A methionine at the end of a helix, just ahead of a loop bearing aspartate, valine and tyrosine, marked the chosen site on the target, a peptidase from Enterobacterales. The binder was a 63-residue miniprotein that met this surface with two helices. All structures and changes in binding described here came from computation, with none measured in the laboratory.

Target sequence: MTTIAWDGVVLASDTQSTTGDMICSLKEKKIFQLKENEMWNINGEKIQAFGAAGDCGCETAIIEHLVTGMNYKSDFPEIMSFSAIAIVGKNVSYLIFKEKDKKTASISLHIDFFSVGSGSVIARTAMSLGRNAIEAVKVAIDMDVYSGGDVNLYRIE

Starting binder sequence: VIFDDADLEGMFREMAQEYYRAKKYADKSGDERALRKLRRFGEFLRFFRSLFEAYRRRRRRRQ

Co-folded model of the target and the binder:
Amino acid sequence: MTTIAWDGVVLASDTQSTTGDMICSLKEKKIFQLKENEMWNINGEKIQAFGAAGDCGCETAIIEHLVTGMNYKSDFPEIMSFSAIAIVGKNVSYLIFKEKDKKTASISLHIDFFSVGSGSVIARTAMSLGRNAIEAVKVAIDMDVYSGGDVNLYRIE
Amino acid sequence: VIFDDADLEGMFREMAQEYYRAKKYADKSGDERALRKLRRFGEFLRFFRSLFEAYRRRRRRRQ
């Protein structure tokens, strides 16, 4: 369970991992950024970073496709479910939704703020009221039983 | 900010579902951390409903 928020400049997350209702970690990494000697691509566009909420191991599957070039034909395990926000640049992201029992993910270009995960609606409401992504995640951590720990972030330069 | 009545209703429904799932766990277990969060979340849900009504009024006035 997770809160990921993007405000157009910052991608932020909580750090709590939960199995069932039990906290497994308060130091779970949910934001992943491009390394100096790597290339991540969706639909021909370079991806700077992403945050993911969903089944364990989804980040590995996402990275494998980002390296080879992700598009609507990219296959994921049918049992895998996740939601992700992948950063193109200022105010521009891809929203990636993989449902259980589907081979491929829904991939769409998005302008403006967004959020995914169990605390996503709390965070999105906060951003709608003028809060940035860091503040929005803090609000979600405060209210969502399945979000917690610290706020991790990636800031676009 | 882009909202319509269907979007706001859907957002409220999602939060209510999350709230009651967590409440079922917290009530059964007595988890104090969860109970503290749920008190704040409950207050937020009331506030969200107020925001939703204000937003609907604002949209009507723009017509």
């Amino acid at each position: 369970m997770t809160t990921i928020a993007w405000d157009g400049v910052v991608l932020a997350s909580d750090t709590q991992s939960t199995t069932g209702d039990m906290i497994c970690s308060l130091k779970e990494k949910k934001i992943f950024q491009l390394k100096e000697n790597e290339m991540w691509n969706i639909n021909g566009e370079k991806i700077q970073a992403f945050g993911a909420a969903g089944d364990c191991g989804c980040e590995t599957a996402i990275i494998e496709h980002l390296v080879t070039g992700m598009n609507y034909k990219s296959d994921f395990p049918e049992i895998m479910s996740f939601s992700a926000i992948a950063i193109v640049g200022k105010n521009v992201s891809y929203l990636i939704f993989k449902e259980k029992d589907k081979k491929t993910a829904s991939i769409s270009l998005h302008i403006d703020f967004f959020s995914v995960g169990s605390g996503s609606v709390i965070a999105r409401t906060a951003m709608s009221l003028g809060r940035n992504a860091i503040e929005a995640v803090k609000v979600a951590i405060d209210m969502d039983v399945y979000s917690g720990g610290d706020v991790n972030l990636y800031r676009i330069e | 900010v882009i909202f319509d009545d269907a979007d706001l209703e859907g957002m409220f429904r999602e939060m209510a579902q999350e709230y009651y799932r967590a409440k079922k766990y917290a009530d059964k277990s007595g988890d104090e951390r969860a109970l503290r969060k749920l008190r704040r979340f409950g207050e937020f849900l009331r506030f969200f409903r107020s925001l939703f009504e204000a937003y609907r009024r604002r949209r009507r006035r723009r017509q």

That methionine, the target's Met143, formed a largely nonpolar surface with Val121, Ile122, Thr125 and Leu129. The binder covered it with Met11 and Met15 from its first helix and Phe41, Phe44, Phe48 and Leu51 from its second. Each variant was compared with the template, the best design up to that point.

Changing leucine 38 to valine in the binder's second helix was predicted to be harmful. Leu38 had rested against the target's Val145, and the variant could not be placed reliably on the target. Valine is shorter and less comfortable in a helix, so either reach or helix stability may have suffered.

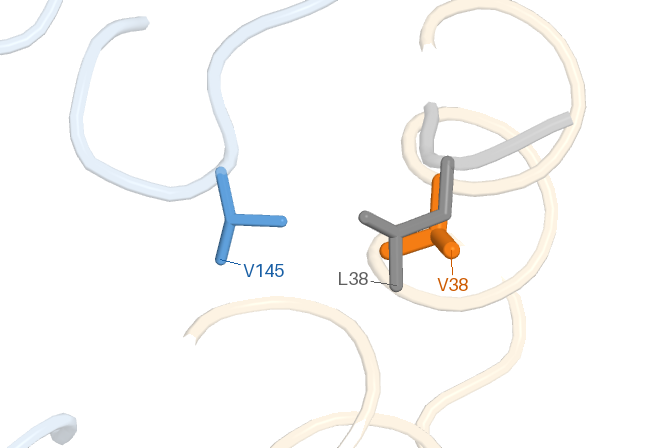
Leucine 38 to valine beside the target's Val145, with the old side chain gray, the new one orange and target residues blue. Only one of the repeated predictions is pictured each time, with dashes for its possible hydrogen bonds; the text follows the consensus of the predictions, so the two can differ.

Valine 1 to asparagine, arginine 21 to isoleucine and arginine 40 to tyrosine were together expected to reduce affinity sharply. The binder's Val1 had touched the target's Ser128, its Arg21 had only grazed the surface, and its Arg40 had formed a salt bridge with the target's Asp142. Losing that charge pair was a plausible cause, but no dependable model of the complex emerged, and the substitutions could not be judged separately.

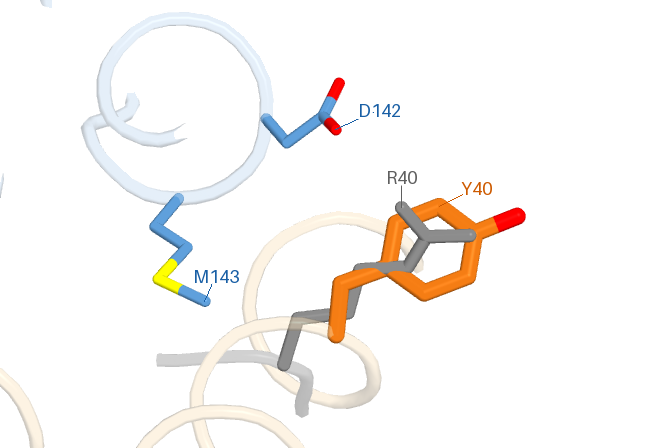
Arginine 40 to tyrosine, near the target's Asp142 and Met143.

A variant pairing tyrosine 25 to asparagine with leucine 51 to glutamine was predicted to be very harmful. Tyr25 had lain against the target's Asp21 and Leu51 against its Leu129, at opposite ends of the interface. The polar amides may have weakened the packing at both ends, though the binder's position became too uncertain to tell.

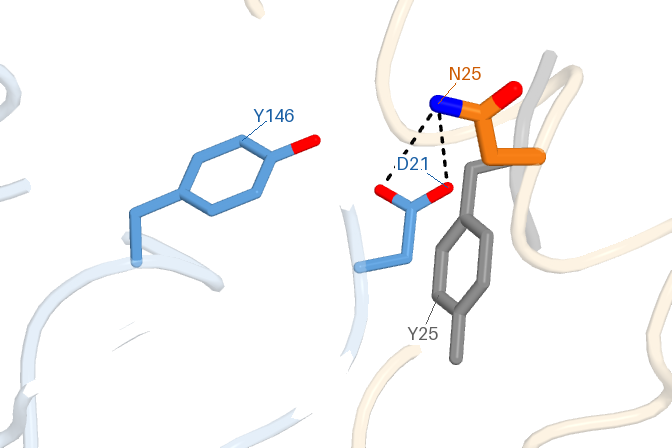
Tyrosine 25 to asparagine, with the target's Asp21 and Tyr146.

Alanine 22 to asparagine, in the first helix, was expected to enhance affinity. Alanine had simply touched the target's Val145, whereas asparagine kept that contact and hydrogen-bonded to the valine's backbone. Loops often leave backbone groups unpaired, which probably suited a short amide here. Elsewhere, the binder's Glu14 gained a salt bridge to the target's Arg124 and its Glu18 no longer sat near the like-charged Asp144 of the target, although its Arg33 lost a backbone hydrogen bond. This variant became the template.

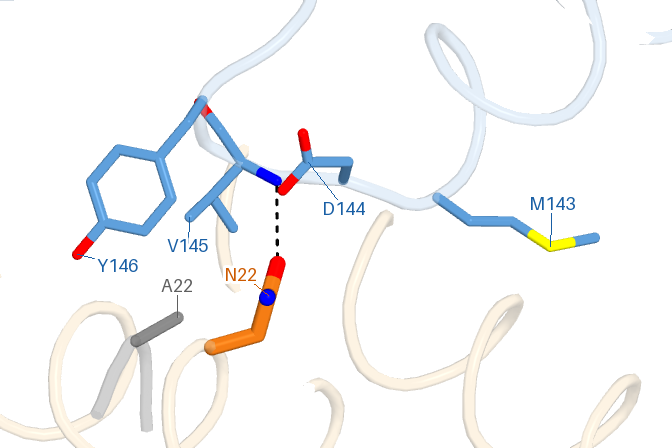
Alanine 22 to asparagine, alongside the target's Met143, Asp144, Val145 and Tyr146.

Combining methionine 15 to phenylalanine, phenylalanine 44 to leucine and phenylalanine 48 to glutamine was predicted to be very harmful. Each original side chain had touched the target's Thr125, and none of the replacements did. Phe15 still met the target's Val121 and Leu44 met its Ile122 and Met143, but Gln48 found no lasting partner. Uncovering Thr125 may explain the loss.

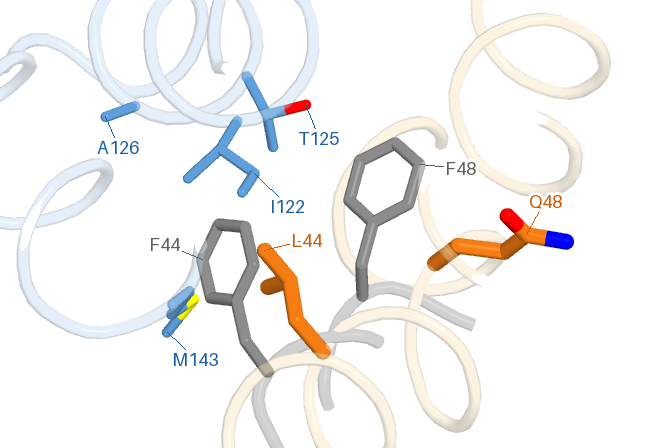
Phenylalanine 44 to leucine and phenylalanine 48 to glutamine, facing the target's Ile122, Thr125 and Met143.

Methionine 15 to leucine with lysine 28 to arginine was predicted to be helpful. In the first helix, Leu15 kept the contact with the target's Val121 and exchanged Thr125 for Ile122, while Arg28 preserved the lysine's salt bridge to the target's Asp21. Leucine may have fitted these branched nonpolar neighbours better, though its contribution was not isolated. Both substitutions joined the template.

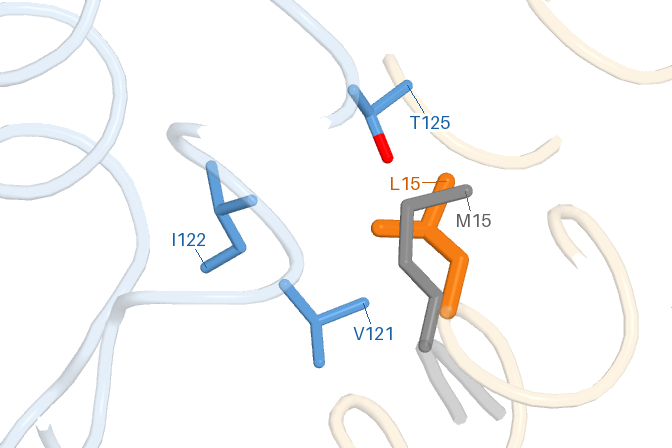
Methionine 15 to leucine, among the target's Val121, Ile122 and Thr125.

With arginine 21 to threonine and lysine 37 to phenylalanine, affinity was expected to fall steeply. The binder's Lys37 had hydrogen-bonded to the target's backbone at Ile141, Asp144 and Ser147, and its Arg21 to the backbone at Ser118. A lysine's positive tip suits the carbonyl oxygens exposed where a helix ends, and a phenyl ring cannot donate such bonds. That may be why the variant found no convincing position on the target.

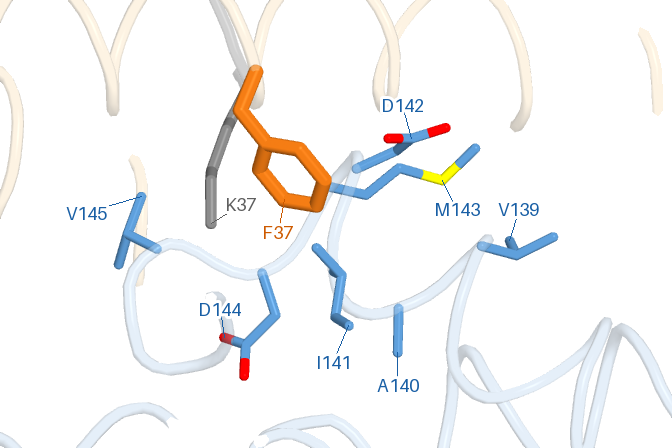
Lysine 37 to phenylalanine, overlaid on the template's pose beside the target's Val139 through Val145.

Arginine 33 to leucine, lysine 37 to asparagine and phenylalanine 41 to histidine, all in the second helix, were predicted to be very harmful. Arg33 had no stable contact to lose, but asparagine was probably too short to reproduce the lysine's backbone bonds. Histidine also put a more polar ring where Phe41 had covered the target's Ile122 and Met143. The complex could not be modelled with confidence.

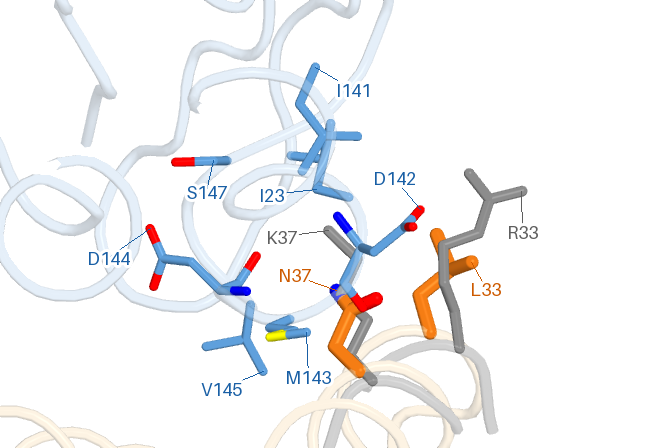
Lysine 37 to asparagine and arginine 33 to leucine, overlaid on the template's pose near the target's Ile23, Ile141 through Val145, and Ser147.

Changing tyrosine 25 to tryptophan and phenylalanine 41 to tryptophan was expected to reduce affinity greatly. Tyr25 had hydrogen-bonded to the backbone of the target's Asp21 and leaned on its Val145 and Tyr146, while Phe41 had sat on its Ile122 and Met143. The larger rings may not have fitted at one or both sites, and the binder's placement was left unresolved.

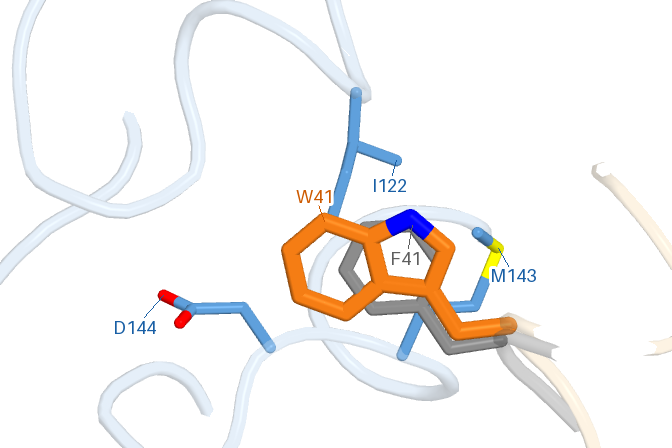
Phenylalanine 41 to tryptophan, with the target's Ile122, Met143 and Asp144.

Glutamate 9 to arginine was predicted to be harmless. Neither side chain held a contact with the target from this first-helix position, which probably explains why reversing the charge mattered so little. The template kept Glu9.

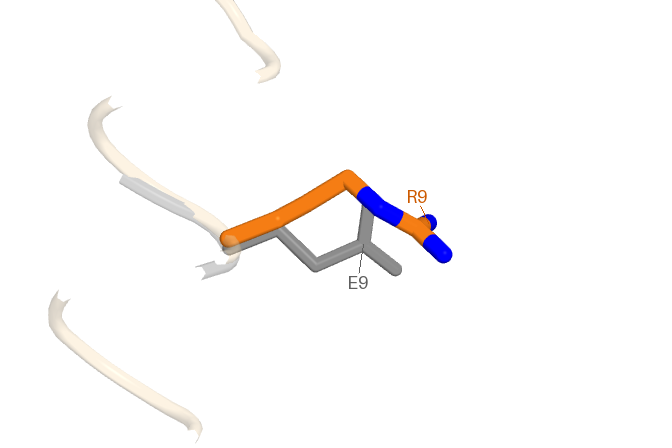
Glutamate 9 to arginine, with no target residue near enough to draw.

On its own, phenylalanine 41 to leucine was expected to leave affinity about the same. Leucine covered the target's Ile122 and Met143 as the ring had, suggesting that nonpolar packing mattered here more than aromaticity. The binder's Arg21 gained a salt bridge to the target's Asp144 without evident benefit, and the template retained Phe41.

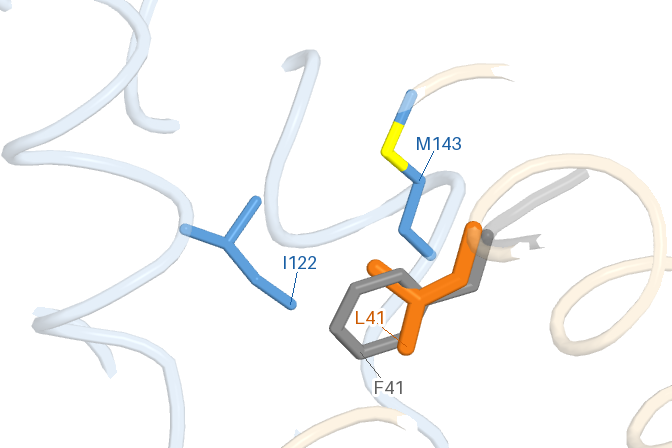
Phenylalanine 41 to leucine, against the target's Ile122 and Met143.

A variant carrying methionine 11 to arginine, alanine 34 to methionine and phenylalanine 41 to glutamine was predicted to be very harmful. Met11 had lain on the target's Thr125, Ala34 had brushed its Val145, and Phe41 had covered its Ile122 and Met143. No trustworthy arrangement resulted. Placing charged and polar groups on a largely nonpolar surface was a likely cost, though added bulk at position 34 could also have contributed.

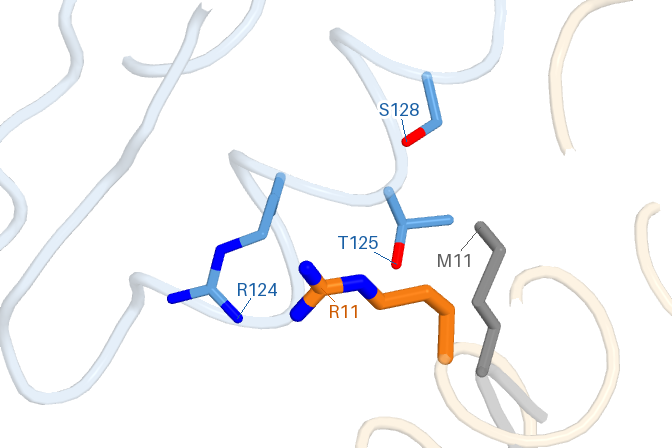
Methionine 11 to arginine, overlaid on the template's pose by the target's Arg124, Thr125 and Ser128.

Valine 1 to serine, leucine 8 to tyrosine and leucine 45 to isoleucine were together expected to enhance affinity. Val1 had only skimmed the target's Ser128, and none of the new residues made a persistent contact. The salt bridge from the binder's Glu14 to the target's Arg124, lost when Leu15 and Arg28 arrived, returned, but contacts at the substituted positions did not explain the gain. All three were carried forward.

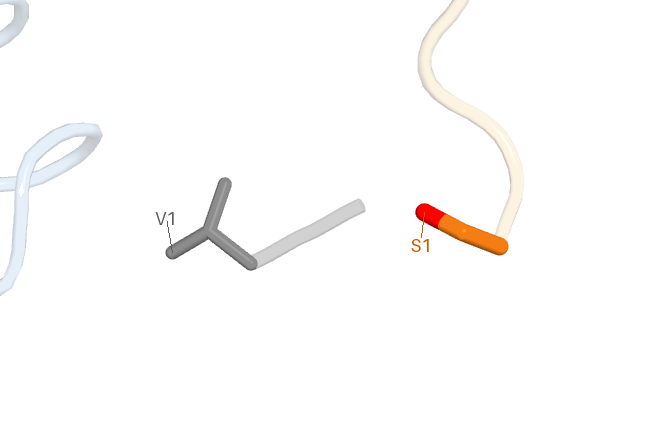
Valine 1 to serine, with the earlier binder overlaid on the new pose and no target residue near enough to draw.

Methionine 11 to aspartate, leucine 15 to phenylalanine and arginine 40 to leucine were predicted to be severely harmful. The original residues had touched the target at Thr125, at Val121 and Ile122, and at Asp142, respectively, and the variant had no reliable placement. A buried carboxylate, a crowded ring or the loss of positive charge beside Asp142 could each have been responsible.

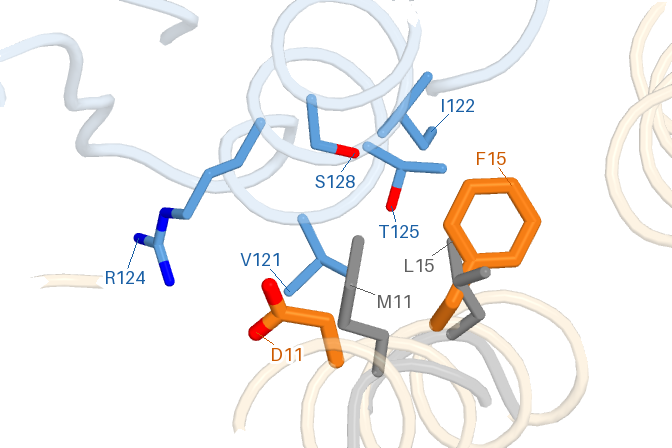
Leucine 15 to phenylalanine and methionine 11 to aspartate, along the target's Val121, Ile122, Arg124, Thr125 and Ser128.

Changing the binder's arginine 21 to leucine was predicted to be harmless. Arginine had hydrogen-bonded to the backbone of the target's Ser118 and rested on its Tyr146, and leucine did neither. Those contacts therefore seemed dispensable, which pointed suspicion toward the accompanying substitutions in earlier variants at this position. The template was unchanged.

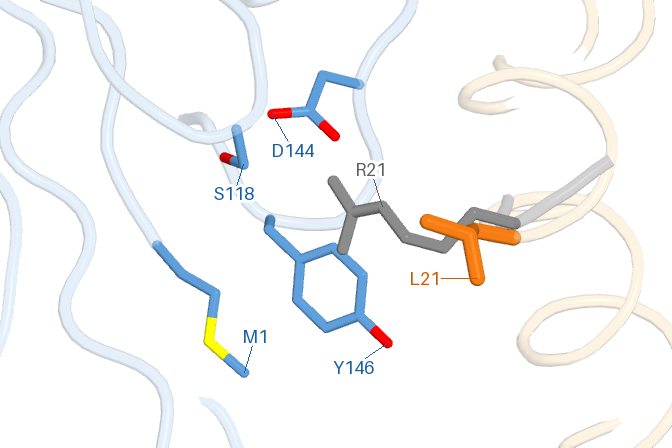
Arginine 21 to leucine, near the target's Met1, Ser118, Asp144 and Tyr146.

Phenylalanine 12 to leucine, glutamate 18 to threonine and phenylalanine 41 to leucine were jointly predicted to be helpful. Position 12 had no lasting target contact either way, and Leu41 kept the ring's partners. Glu18 had touched the target's Val121, whereas Thr18 met its Ile122. Since Leu41 alone had been neutral, a small uncharged residue at 18 may have been the advantage, although an indirect effect of Leu12 remained possible. The binder's Glu14 lost its salt bridge again, and all three substitutions entered the template.

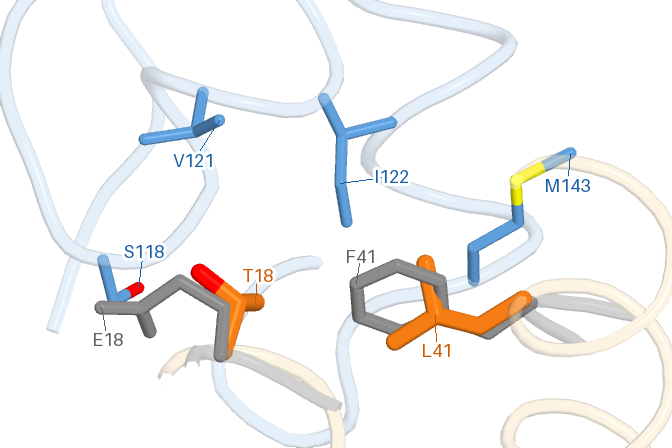
Phenylalanine 41 to leucine and glutamate 18 to threonine, with the target's Ser118, Val121, Ile122 and Met143.

After phenylalanine 3 to tyrosine, aspartate 4 to asparagine and methionine 11 to leucine, affinity was expected to be essentially unchanged. Tyr3, in the binder's opening loop, traded contact with the target's Leu129 for a hydrogen bond to its Ser128, while position 4 remained uninvolved. Leu11 only grazed the target's Thr125, where methionine had packed. Gains and losses may have cancelled, and none of these substitutions was kept.

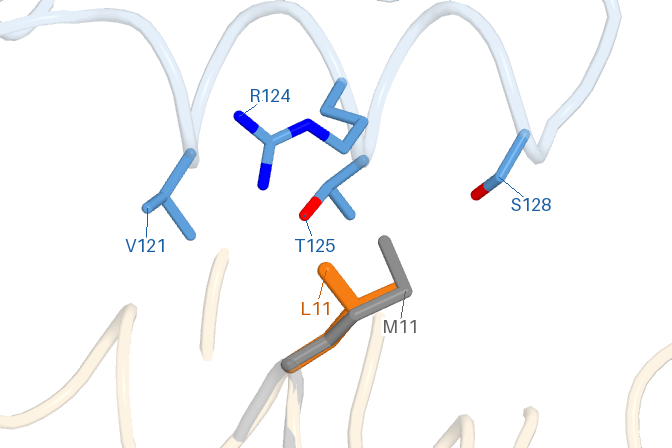
Methionine 11 to leucine, beside the target's Val121, Arg124, Thr125 and Ser128.

Phenylalanine 3 to tyrosine alone was predicted to be harmless. The ring left the target's Leu129 and made only glancing contact with its Phe113 and Ser128, suggesting that little depended on the exact contacts of this loop position. The template kept Phe3.

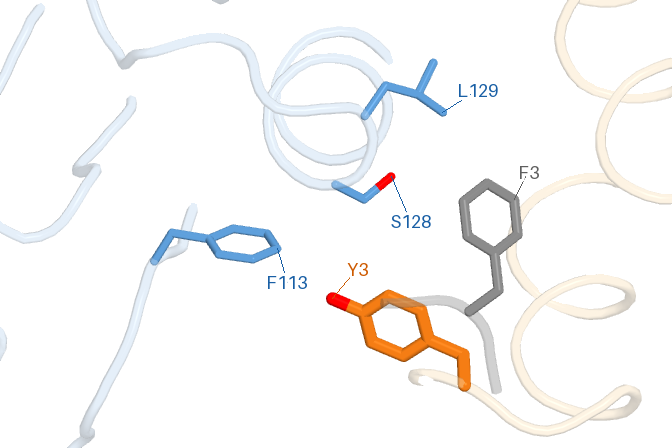
Phenylalanine 3 to tyrosine, near the target's Phe113, Ser128 and Leu129.

The best design was thus the template that gained Leu12, Thr18 and Leu41, having already acquired Asn22, Leu15, Arg28, Ser1, Tyr8 and Ile45. It was predicted to bind far better than the starting design, and its interface was modelled with confidence.

Final binder sequence: SIFDDADYEGMLRELAQTYYRNKKYADRSGDERALRKLRRLGEFIRFFRSLFEAYRRRRRRRQ

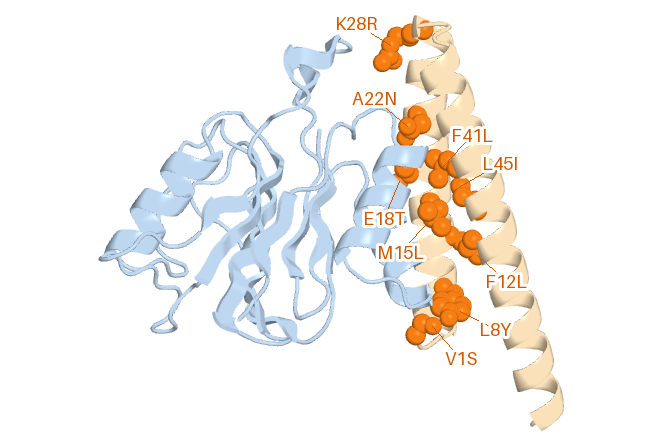
The whole final complex, with the target pale blue, the binder pale orange and side chains that differ from the start as orange spheres.

Against this target, the predictions favored a nonpolar centre bordered by polar groups that reached the backbone. In the centre, the binder's Leu15 and small, uncharged Thr18 covered the target's Val121 and Ile122 region, and either leucine or phenylalanine at 41 covered its Ile122 and Met143. The binder's Met11, Phe44 and Phe48 enclosed the target's Thr125. At the border, the clearest preference was asparagine at 22, bonded to the backbone of the target's Val145, while leucine at 38 was preferred to valine. Evidence from combined substitutions also supported the binder's Lys37 at the end of the target's helix, its Arg40 beside the target's Asp142, and its Tyr25 and Arg28 beside the target's Asp21.

The predictions disfavored variants that replaced Lys37 or Arg40, put charged or polar residues at binder positions 11, 41 or 48, or introduced bulkier rings at 15, 25 or 41, although each of these changes was seen only alongside others. Binder positions 3, 9 and 21 tolerated the single substitutions tried there.